# Swapping side chains on a minibinder for a DUF538 protein

A phenylalanine flanked by two leucines marks a loop in the binding site of the target, a DUF538 domain-containing protein from Pentapetalae. All structures and binding effects described here are computed, not measured.

Target sequence: MAASTFSLPLLFLTLFFQTHLSFSTIDPTIDHIRPLSSSTSDLYDLLPKYGLPKGIVPDNVKSYTLSSNRDFTVELESTCYVHFDDQLVYYEKNIKGKLSYGAVHDASGIQAKKLFLWLPVTGIEVDESSGMVEFFVGALSKKLPAKEFEEIPVCKSKAVFRADLVSSM

Starting minibinder: MTREEILRAFLGDPNSLSPEEVYKKTQKFVKAVLGEGSSIHLSPKSPEPADFIIYFFEKAEKQGLSSEEILEALKEDPAFLEIFKNN

Structure prediction before any mutation:
């Protein structure tokens, strides 16, 4: 054939070379393929690009998504208890919100212990000029220094958390 | 407890307070719950500052605590001493 001008060894080299080139180029039509090796590290790089401290999410992320309309989801390996100094925080397995620069709006999946109650975090807003992060509980809010969220917090299970409380007497 | 009974515990006699005084007393409640750097954000959906006191009690009741248990626990909390002294 005019397409069969190659000998068998030459045709094999051509196919190998084309396959190698196709594999090495990024196809712009593949928009939602997630390389496994970068799922958690990509999130902790993404958050600072949006002006958010990476420590608002714990260390046990399984996956995340960010849609074109800024719908943001994080799936954790498990539910998670975290201490930020004296502030106890509980993360549900699925965290959701709408991501914009310096903010997470309509947040769900994060609860803060105040006194004897779990109160839902419904939003997060960063004020870069003051170095503060504002956490919303509905129409109420509290500002905390952003530096408290620079480190990625270690996820503790309920059982591990209870054991740590008893041993720390 | 009724809404009025809860609010009277933290605000005192509602007929004796201006809207500004209600707001300031509610801010003291919010500061006692959330601590320093706390704020109240009024909106058309939440126009009454005192509704935030009710929100707290509603969340506590959903978590299995009666209004009486909540009030008793708050009366023992040092952050609330000034609030209850002034009614």
């Amino acid at each position: 054939m005019a397409a069969s001008t190659f000998s068998l060894p030459l045709l094999f080299l051509t196919l190998f070379f084309q396959t190698h080139l196709s594999f090495s180029t990024i196809d712009p039509t593949i928009d939602h393929i997630r390389p496994l090796s970068s799922s958690t590290s990509d999130l902790y790089d993404l958050l600072p690009k949006y002006g958010l401290p990476k420590g608002i999410v714990p260390d046990n992320v399984k996956s995340y998504t960010l849609s074109s309309n800024r719908d943001f989801t994080v799936e954790l390996e498990s539910t998670c208890y975290v201490h930020f100094d004296d502030q106890l925080v509980y993360y549900e397995k699925n965290i959701k919100g709408k991501l914009s620069y310096g903010a997470v709006h309509d947040a769900s999946g994060i609860q803060a212990k105040k006194l004897f109650l779990w109160l839902p975090v419904t939003g997060i807003e960063v004020d870069e000029s003051s170095g503060m992060v504002e956490f919303f509980v509905g129409a109420l809010s509290k500002k905390l220094p952003a530096k408290e969220f620079e480190e990625i917090p270690v996820c503790k299970s309920k059982a591990v958390f209870r054991a740590d409380l008893v041993s720390s007497m | 407890m009724t809404r009025e009974e809860i609010l009277r515990a933290f605000l005192g006699d509602p007929n004796s307070l201006s809207p500004e005084e209600v707001y300031k007393k509610t801010q003291k409640f919010v500061k006692a719950v959330l601590g320093e750097g706390s704020s109240i954000h009024l909106s058309p959906k939440s126009p009454e500052p005192a509704d935030f006191i009710i929100y707290f009690f509603e969340k506590a009741e959903k978590q299995g605590l009666s209004s009486e248990e909540i009030l008793e626990a708050l009366k023992e909390d040092p952050a609330f001493l000034e609030i209850f002294k002034n009614n």

The site has two parts. Target residues Lys114 to Pro120, including that phenylalanine, Phe116, present mostly nonpolar side chains to the binder's helices. Target residues Phe136 to Lys143 offer further packing and a backbone edge that hydrogen-bonds to the binder's Gly37, Ser39 and His41.

Each candidate is made from the best design so far and compared with it. All swaps are in the 87-residue binder, so higher residue numbers always belong to the target.

## Candidate 1

What would you expect if Y55W were applied to the starting binder?

Result: Expect stronger binding, probably. In binder helix 3, Tyr55 lies against the target's Val137. Tryptophan keeps that contact and also reaches Leu119 and Pro120, so its larger ring appears to help by bridging the two parts of the site. Y55W is carried forward.

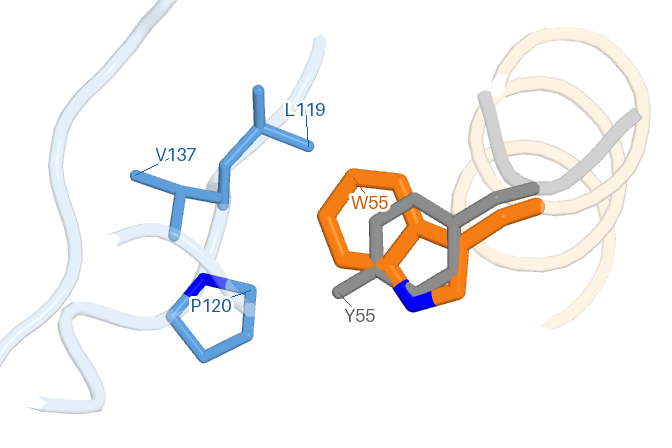
Y55W with target Leu119, Pro120 and Val137, showing the old side chain in gray, the new one in orange and target residues in blue. Each close-up shows one of several predicted models, with close polar atoms joined by dashes; the text counts only contacts that most of the models share.

## Candidate 2

Is F52A predicted to be affinity-enhancing, affinity-reducing or affinity-neutral?

Result: Strongly affinity-enhancing, by prediction. Phe52, in helix 3, rests on the target's Ala139 and Leu140, which alanine only grazes. Elsewhere, binder Val33 now meets Leu140, and Leu34 packs against Ser141 and Lys142. Binder Ile40 leaves Leu140, and His41 loses its hydrogen bonds to Glu134 and Ser141. The bulky ring may have kept helix 2 from settling against the target. F52A is kept.

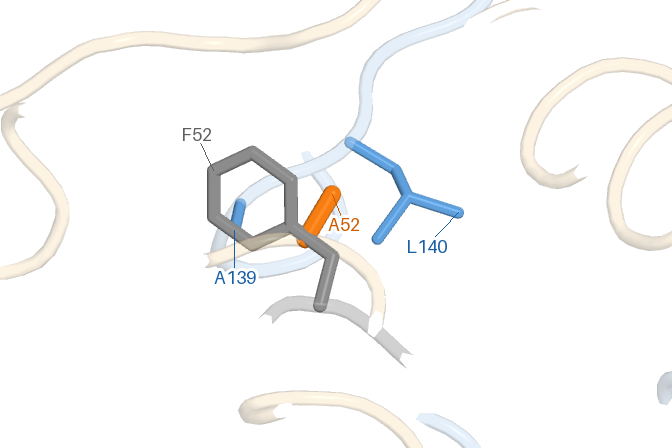
F52A beside target Ala139 and Leu140.

## Candidate 3

Would the K59V variant bind better or worse than the best design so far?

Result: Better, in the model. Both lysine and valine at this helix 3 position contact the target's Pro120, so the contacts alone do not explain the gain. A compact, uncharged side chain may simply suit the nonpolar surroundings. K59V is kept.

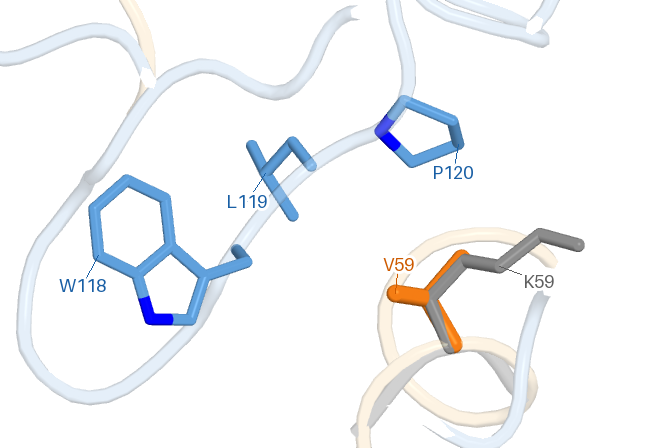
K59V near target Trp118, Leu119 and Pro120, with the old binder laid onto the new pose.

## Candidate 4

How would D77I change the binder's engagement with the target?

Result: It leaves predicted engagement about the same. Asp77, in a binder loop, touches the target's Leu115, and isoleucine touches Phe116 as well. Although the chemistry looks better matched, the added contact brings no clear benefit, and Asp77 stays.

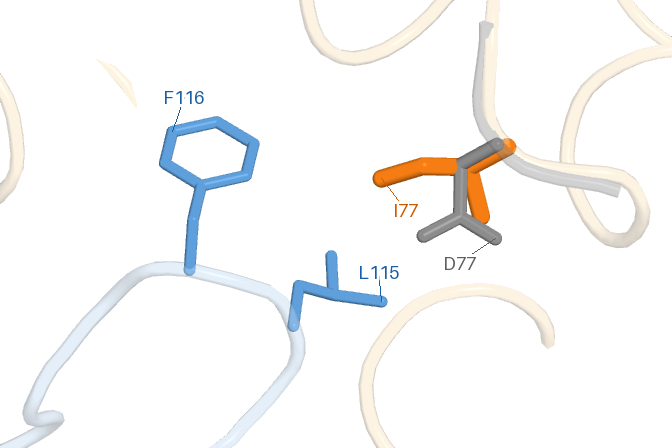
D77I with target Leu115 and Phe116.

## Candidate 5

What would you expect from applying L34D+S46L+F56I?

Result: Expect much weaker binding. Leu34, in helix 2, lies against target Val137, Leu140, Ser141 and Lys142. Aspartate forms salt bridges with Lys114 and Lys142 but gives up the other partners. In helix 3, Ile56 keeps Leu119 and loses Phe56's contact with Leu117, while Leu46 leans on Ala139, which serine hardly reached. Binder Val33 and Trp55 both leave Leu140. Lost nonpolar packing plausibly outweighs the salt bridges, though no single swap can be blamed. None is kept.

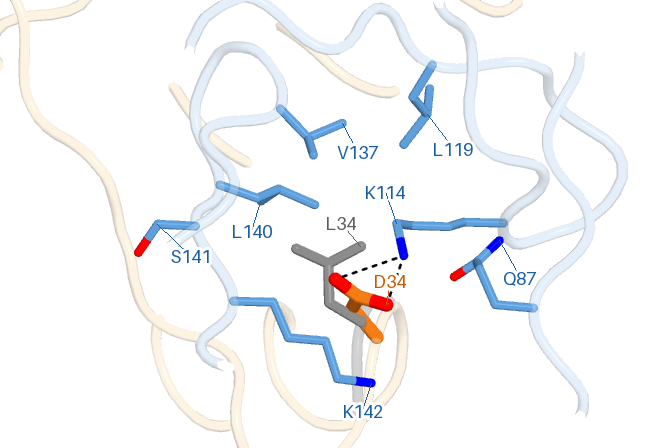
L34D among target Lys114, Val137, Leu140, Ser141 and Lys142.

## Candidate 6

How would you categorise A32Q+G37T+D77W: likely to enhance affinity, reduce it or leave it alone?

Result: Computed to be affinity-reducing. In a binder loop, Thr37 retains glycine's backbone hydrogen bond with target Lys143, adding packing and another bond to that residue's backbone. Gln32 in helix 2 brushes Leu115, where alanine had no lasting contact, and Trp77 meets Leu115 as aspartate did. These contacts do not account for the decline or single out a swap. All three are dropped.

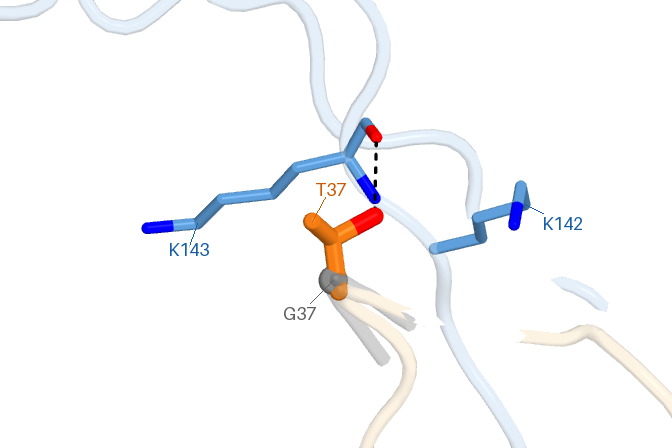
G37T next to target Lys142 and Lys143.

## Candidate 7

Would V33D bind better or worse than the best design so far?

Result: Far worse, as modelled. Val33, in helix 2, helps cover the target's Leu140. Aspartate instead contacts Lys114, with a hydrogen bond involving backbone, and neighbouring binder Leu34 loses its packing against Ser141. The likely cost is putting a carboxylate, which prefers water, where a nonpolar side chain shielded a leucine. Val33 stays.

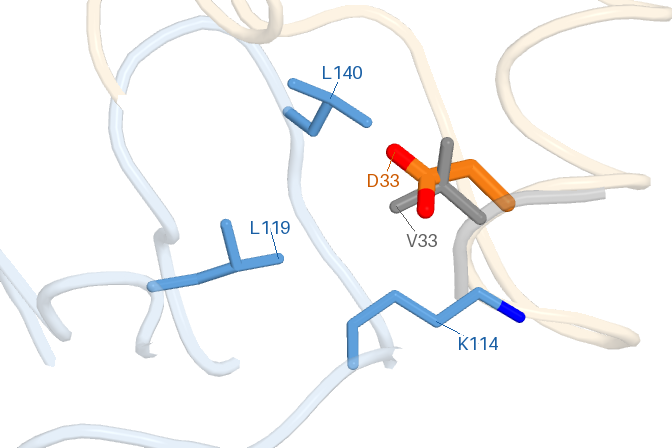
V33D with target Lys114, Leu119 and Leu140.

## Candidate 8

How would S46M alter engagement with the target?

Result: It sharply weakens predicted engagement. Ser46, in a binder loop, scarcely reaches target Ala139. Methionine packs there, but binder Val33 and His41 lose Leu140, and Leu34 stops packing against Lys142. His41 regains its hydrogen bonds to Glu134 and Ser141. This partly reverses the changes seen with F52A, suggesting that the binder slips toward its earlier seating. The swap is dropped.

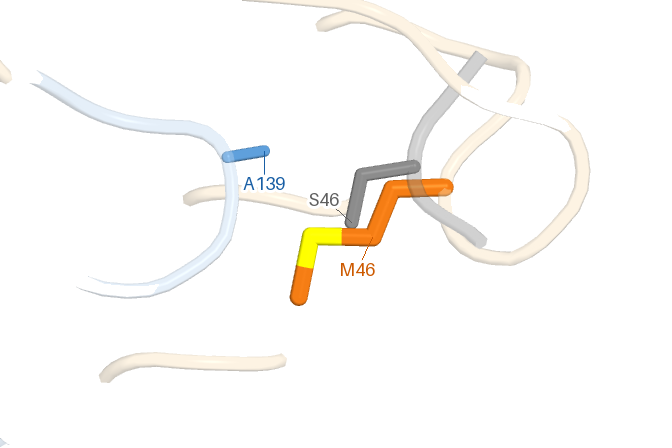
S46M beside target Ala139.

## Candidate 9

What would you expect if the binder carried L34E?

Result: Much weaker binding is expected. Glutamate in helix 2 still reaches target Leu140 and Lys142, and it adds contact with Lys114 and a hydrogen bond to the Ser141 backbone. However, leucine's packing against Val137 and Ser141 disappears, and binder Val33, Val59 and Gln63 lose packing against Leu140, Pro120 and Trp118, respectively. Despite the nearby lysines, this position seems to favor a nonpolar side chain over an acid. Leu34 stays.

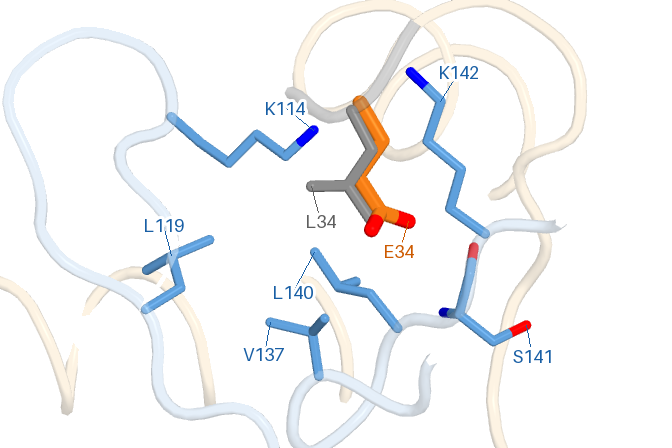
L34E among target Lys114, Val137, Leu140, Ser141 and Lys142.

## Candidate 10

Would you predict D77H to be affinity-enhancing, affinity-reducing or affinity-neutral?

Result: Affinity-neutral in the prediction. Histidine lies against target Leu115 just as aspartate does. Together with D77I, this suggests a loop position that tolerates quite different chemistry. The swap is not adopted.

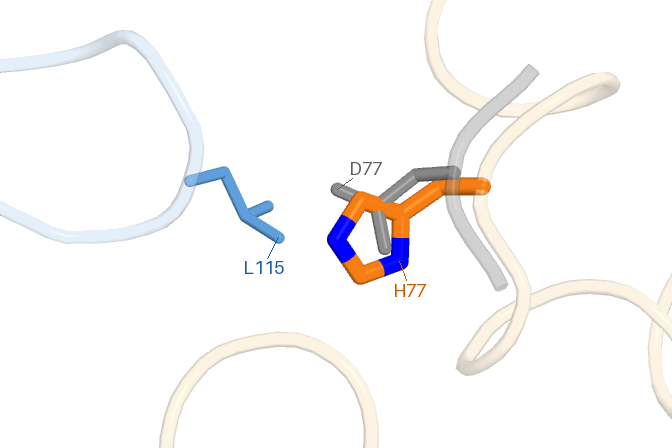
D77H beside target Leu115.

## Candidate 11

Would the S46Y+A60G+D77I variant bind better or worse than the best design so far?

Result: It is predicted to bind better. Tyr46 settles on target Ala139, which serine only skimmed, and Ile77 adds Phe116 to the existing Leu115 contact. In helix 3, Gly60 gives up most of alanine's contact with Leu117. Binder Phe56 and Ile70 also gain Phe116, and Val59 gains Leu119.

Removing the methyl group might let helix 3 sit closer, but neither A60G nor S46Y is tested alone. D77I made little difference by itself, so the gain seems to need at least one of the others. All three are carried forward.

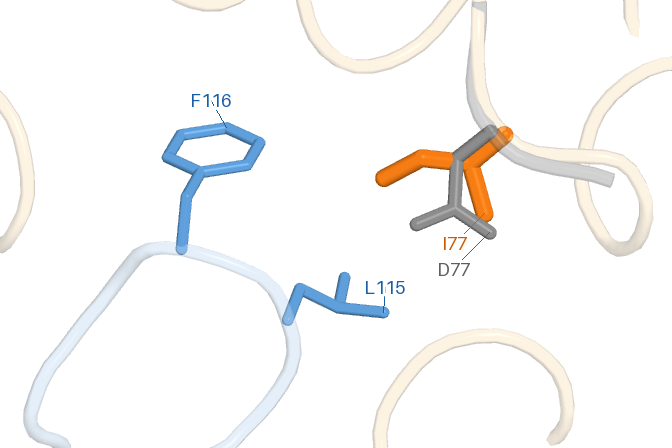
D77I against target Leu115 and Phe116.

## Candidate 12

What would S38Q do to the binder's engagement?

Result: It weakens modelled engagement. On the binder's strand, serine and glutamine both make only glancing contact with target Ser141 and Lys142, which offers no local explanation. Binder Val33 does lose Leu140, so the cost may be indirect. Ser38 stays.

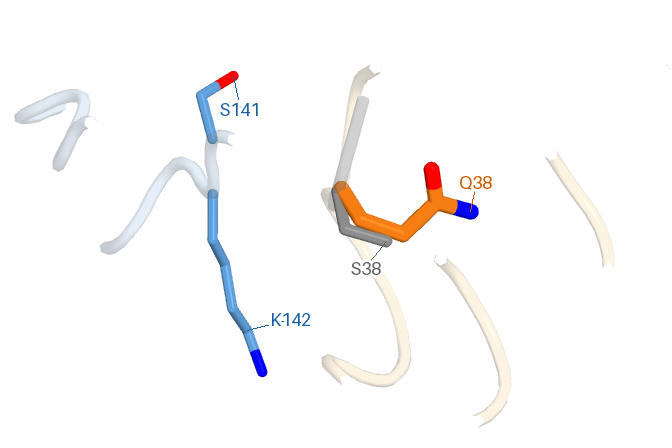
S38Q near target Ser141 and Lys142.

## Candidate 13

What would you expect if A73V were introduced?

Result: Expect roughly unchanged binding. Ala73, in helix 4, already touches the target's Phe116. Valine does the same without finding another partner, so its extra bulk appears to be tolerated but unneeded. Ala73 stays.

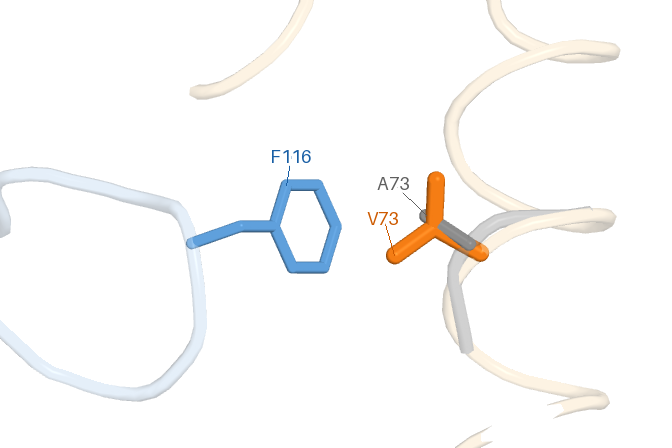
A73V beside target Phe116.

## Candidate 14

Which prediction fits A52L: affinity-enhancing, affinity-reducing or affinity-neutral?

Result: Strongly affinity-reducing, as computed. Leucine in helix 3 presses on target Ala139 and Leu140, where alanine made little contact. Binder Val33 and His41 lose Leu140, Trp55 loses Ala139, and His41 again hydrogen-bonds to Glu134 and Ser141. Both leucine and phenylalanine fare far worse than alanine here, supporting the inference that bulk at position 52 obstructs packing by other residues. Ala52 stays.

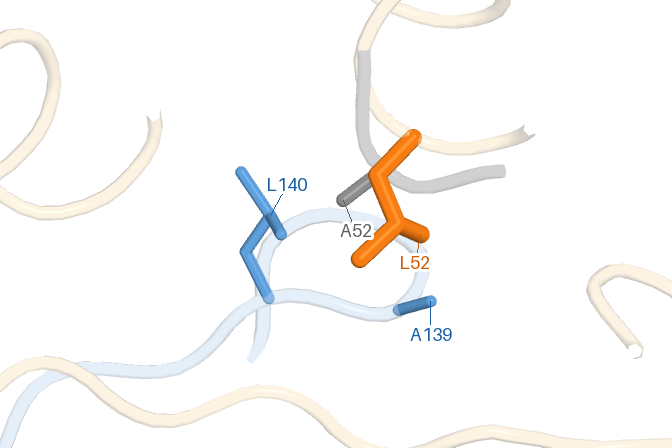
A52L with target Ala139 and Leu140.

## Candidate 15

Would S39R bind better or worse than the best design so far?

Result: Neither; predicted binding is about the same. Ser39, on the binder's strand, pairs backbone to backbone with target Ser141. Arginine preserves that bond, adding a salt bridge to Glu134 and a further hydrogen bond to Ser141. These may only repay the cost of ordering a long side chain and displacing its water. Ser39 stays.

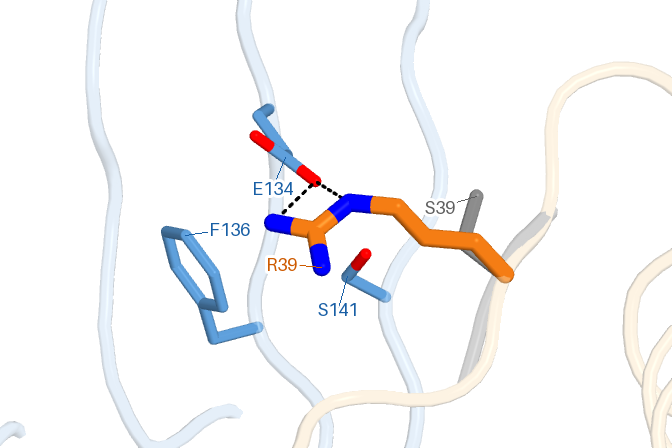
S39R with target Glu134, Phe136 and Ser141.

## Candidate 16

How would E36Q affect engagement with the target?

Result: Computed engagement is essentially unchanged. Glutamate and glutamine in this binder loop both lie at the fringe of target Lys142. Removing the charge breaks no salt bridge, which fits the lack of effect. Glu36 stays.

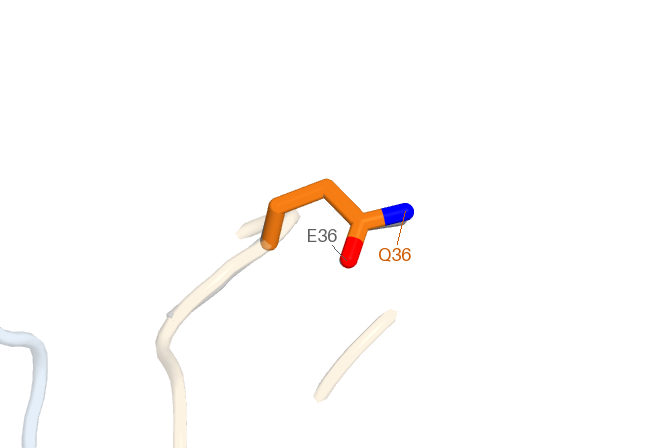
E36Q, with no target residue close enough to be drawn.

## Candidate 17

What would you expect from F56Y+I70W+L74W?

Result: Expect far weaker binding. Binder Phe56 in helix 3 and Ile70 and Leu74 in helix 4 all contact target Phe116, and none of their replacements does. Tyr56 also loses Leu115 while keeping Leu117 and Leu119, Trp70 moves to Leu117, and Trp74 finds no stable partner. The larger side chains probably disrupt the pocket around Phe116, although their separate effects are unknown. All three are dropped.

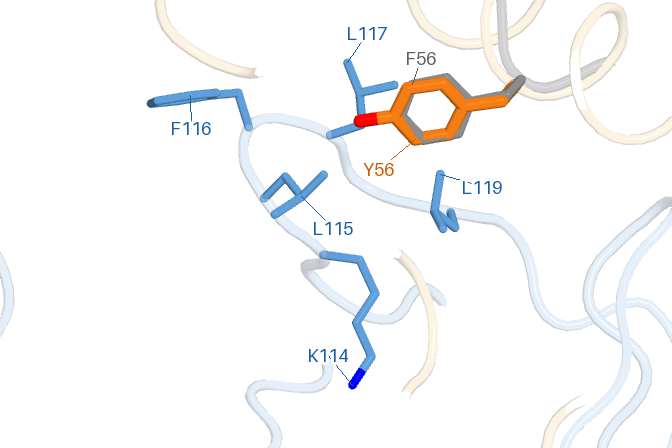
F56Y among target Leu115, Phe116, Leu117 and Leu119.

## Candidate 18

Is H41K expected to enhance affinity, reduce it or be neutral?

Result: The model rates it affinity-neutral. In this binder loop, lysine reproduces histidine's packing against target Phe136, Ala139 and Leu140 and its backbone hydrogen bond with Ala139. Binder Ser39 gains a hydrogen bond to Ser141. Lysine's hydrocarbon stem can apparently stand in for the ring, without improving on it. His41 stays.

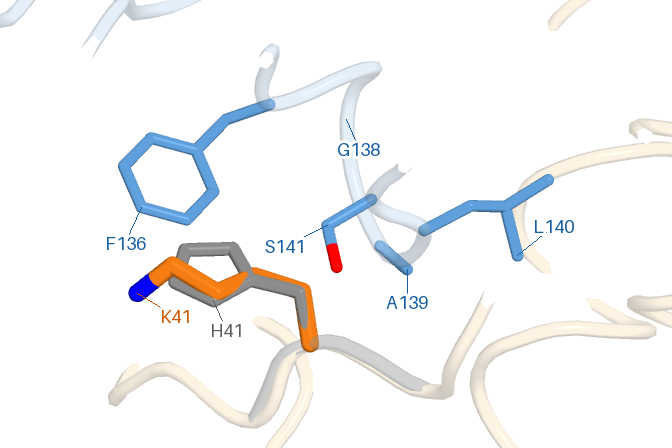
H41K near target Phe136, Ala139 and Leu140, with the old binder laid onto the new pose.

## What this target wants from a binder

The best design overall is candidate 11, which carries S46Y+F52A+Y55W+K59V+A60G+D77I. It ranks far above the start, and its interface is predicted with confidence.

Final sequence: MTREEILRAFLGDPNSLSPEEVYKKTQKFVKAVLGEGSSIHLSPKYPEPADAIIWFFEVGEKQGLSSEEILEALKEIPAFLEIFKNN

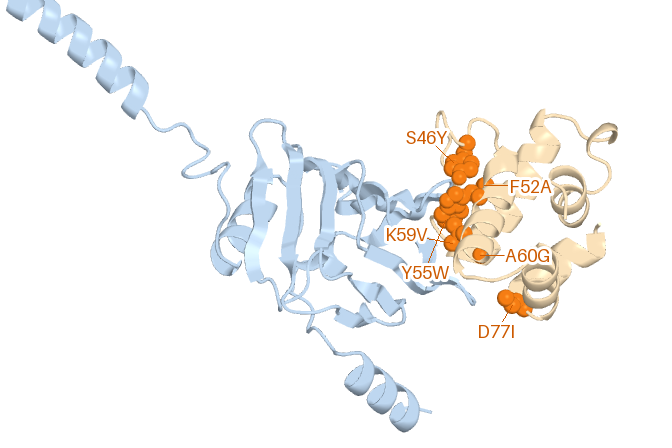
The final complex, with the target in pale blue, the binder in pale orange and side chains that differ from the start as orange spheres.

The predictions favor nonpolar packing around target Leu140 and Phe116. Binder Val30, Val33 and Leu34 cover Leu140, while Phe56, Leu65, Ile70, Ala73, Leu74 and Ile77 surround Phe116. Tryptophan is preferred to tyrosine at binder position 55, where it spans both parts of the site, and valine to lysine at 59. Position 52 does best small. Tyr46 and Gly60 are supported only in combination with Ile77.

Binder positions 37, 39 and 41 hold the target's edge through backbone hydrogen bonds, and extra polar contacts there bring no evident gain. The single swaps tried at 36, 39, 41, 73 and 77 make little predicted difference.

The predictions argue against acids at binder positions 33 and 34, bulk at 52, methionine at 46, glutamine at 38, and enlarging 56, 70 and 74 together. Many of the poorer candidates separate binder Val33 from target Leu140, even when the swap lies elsewhere, so weigh each new contact against the packing it displaces.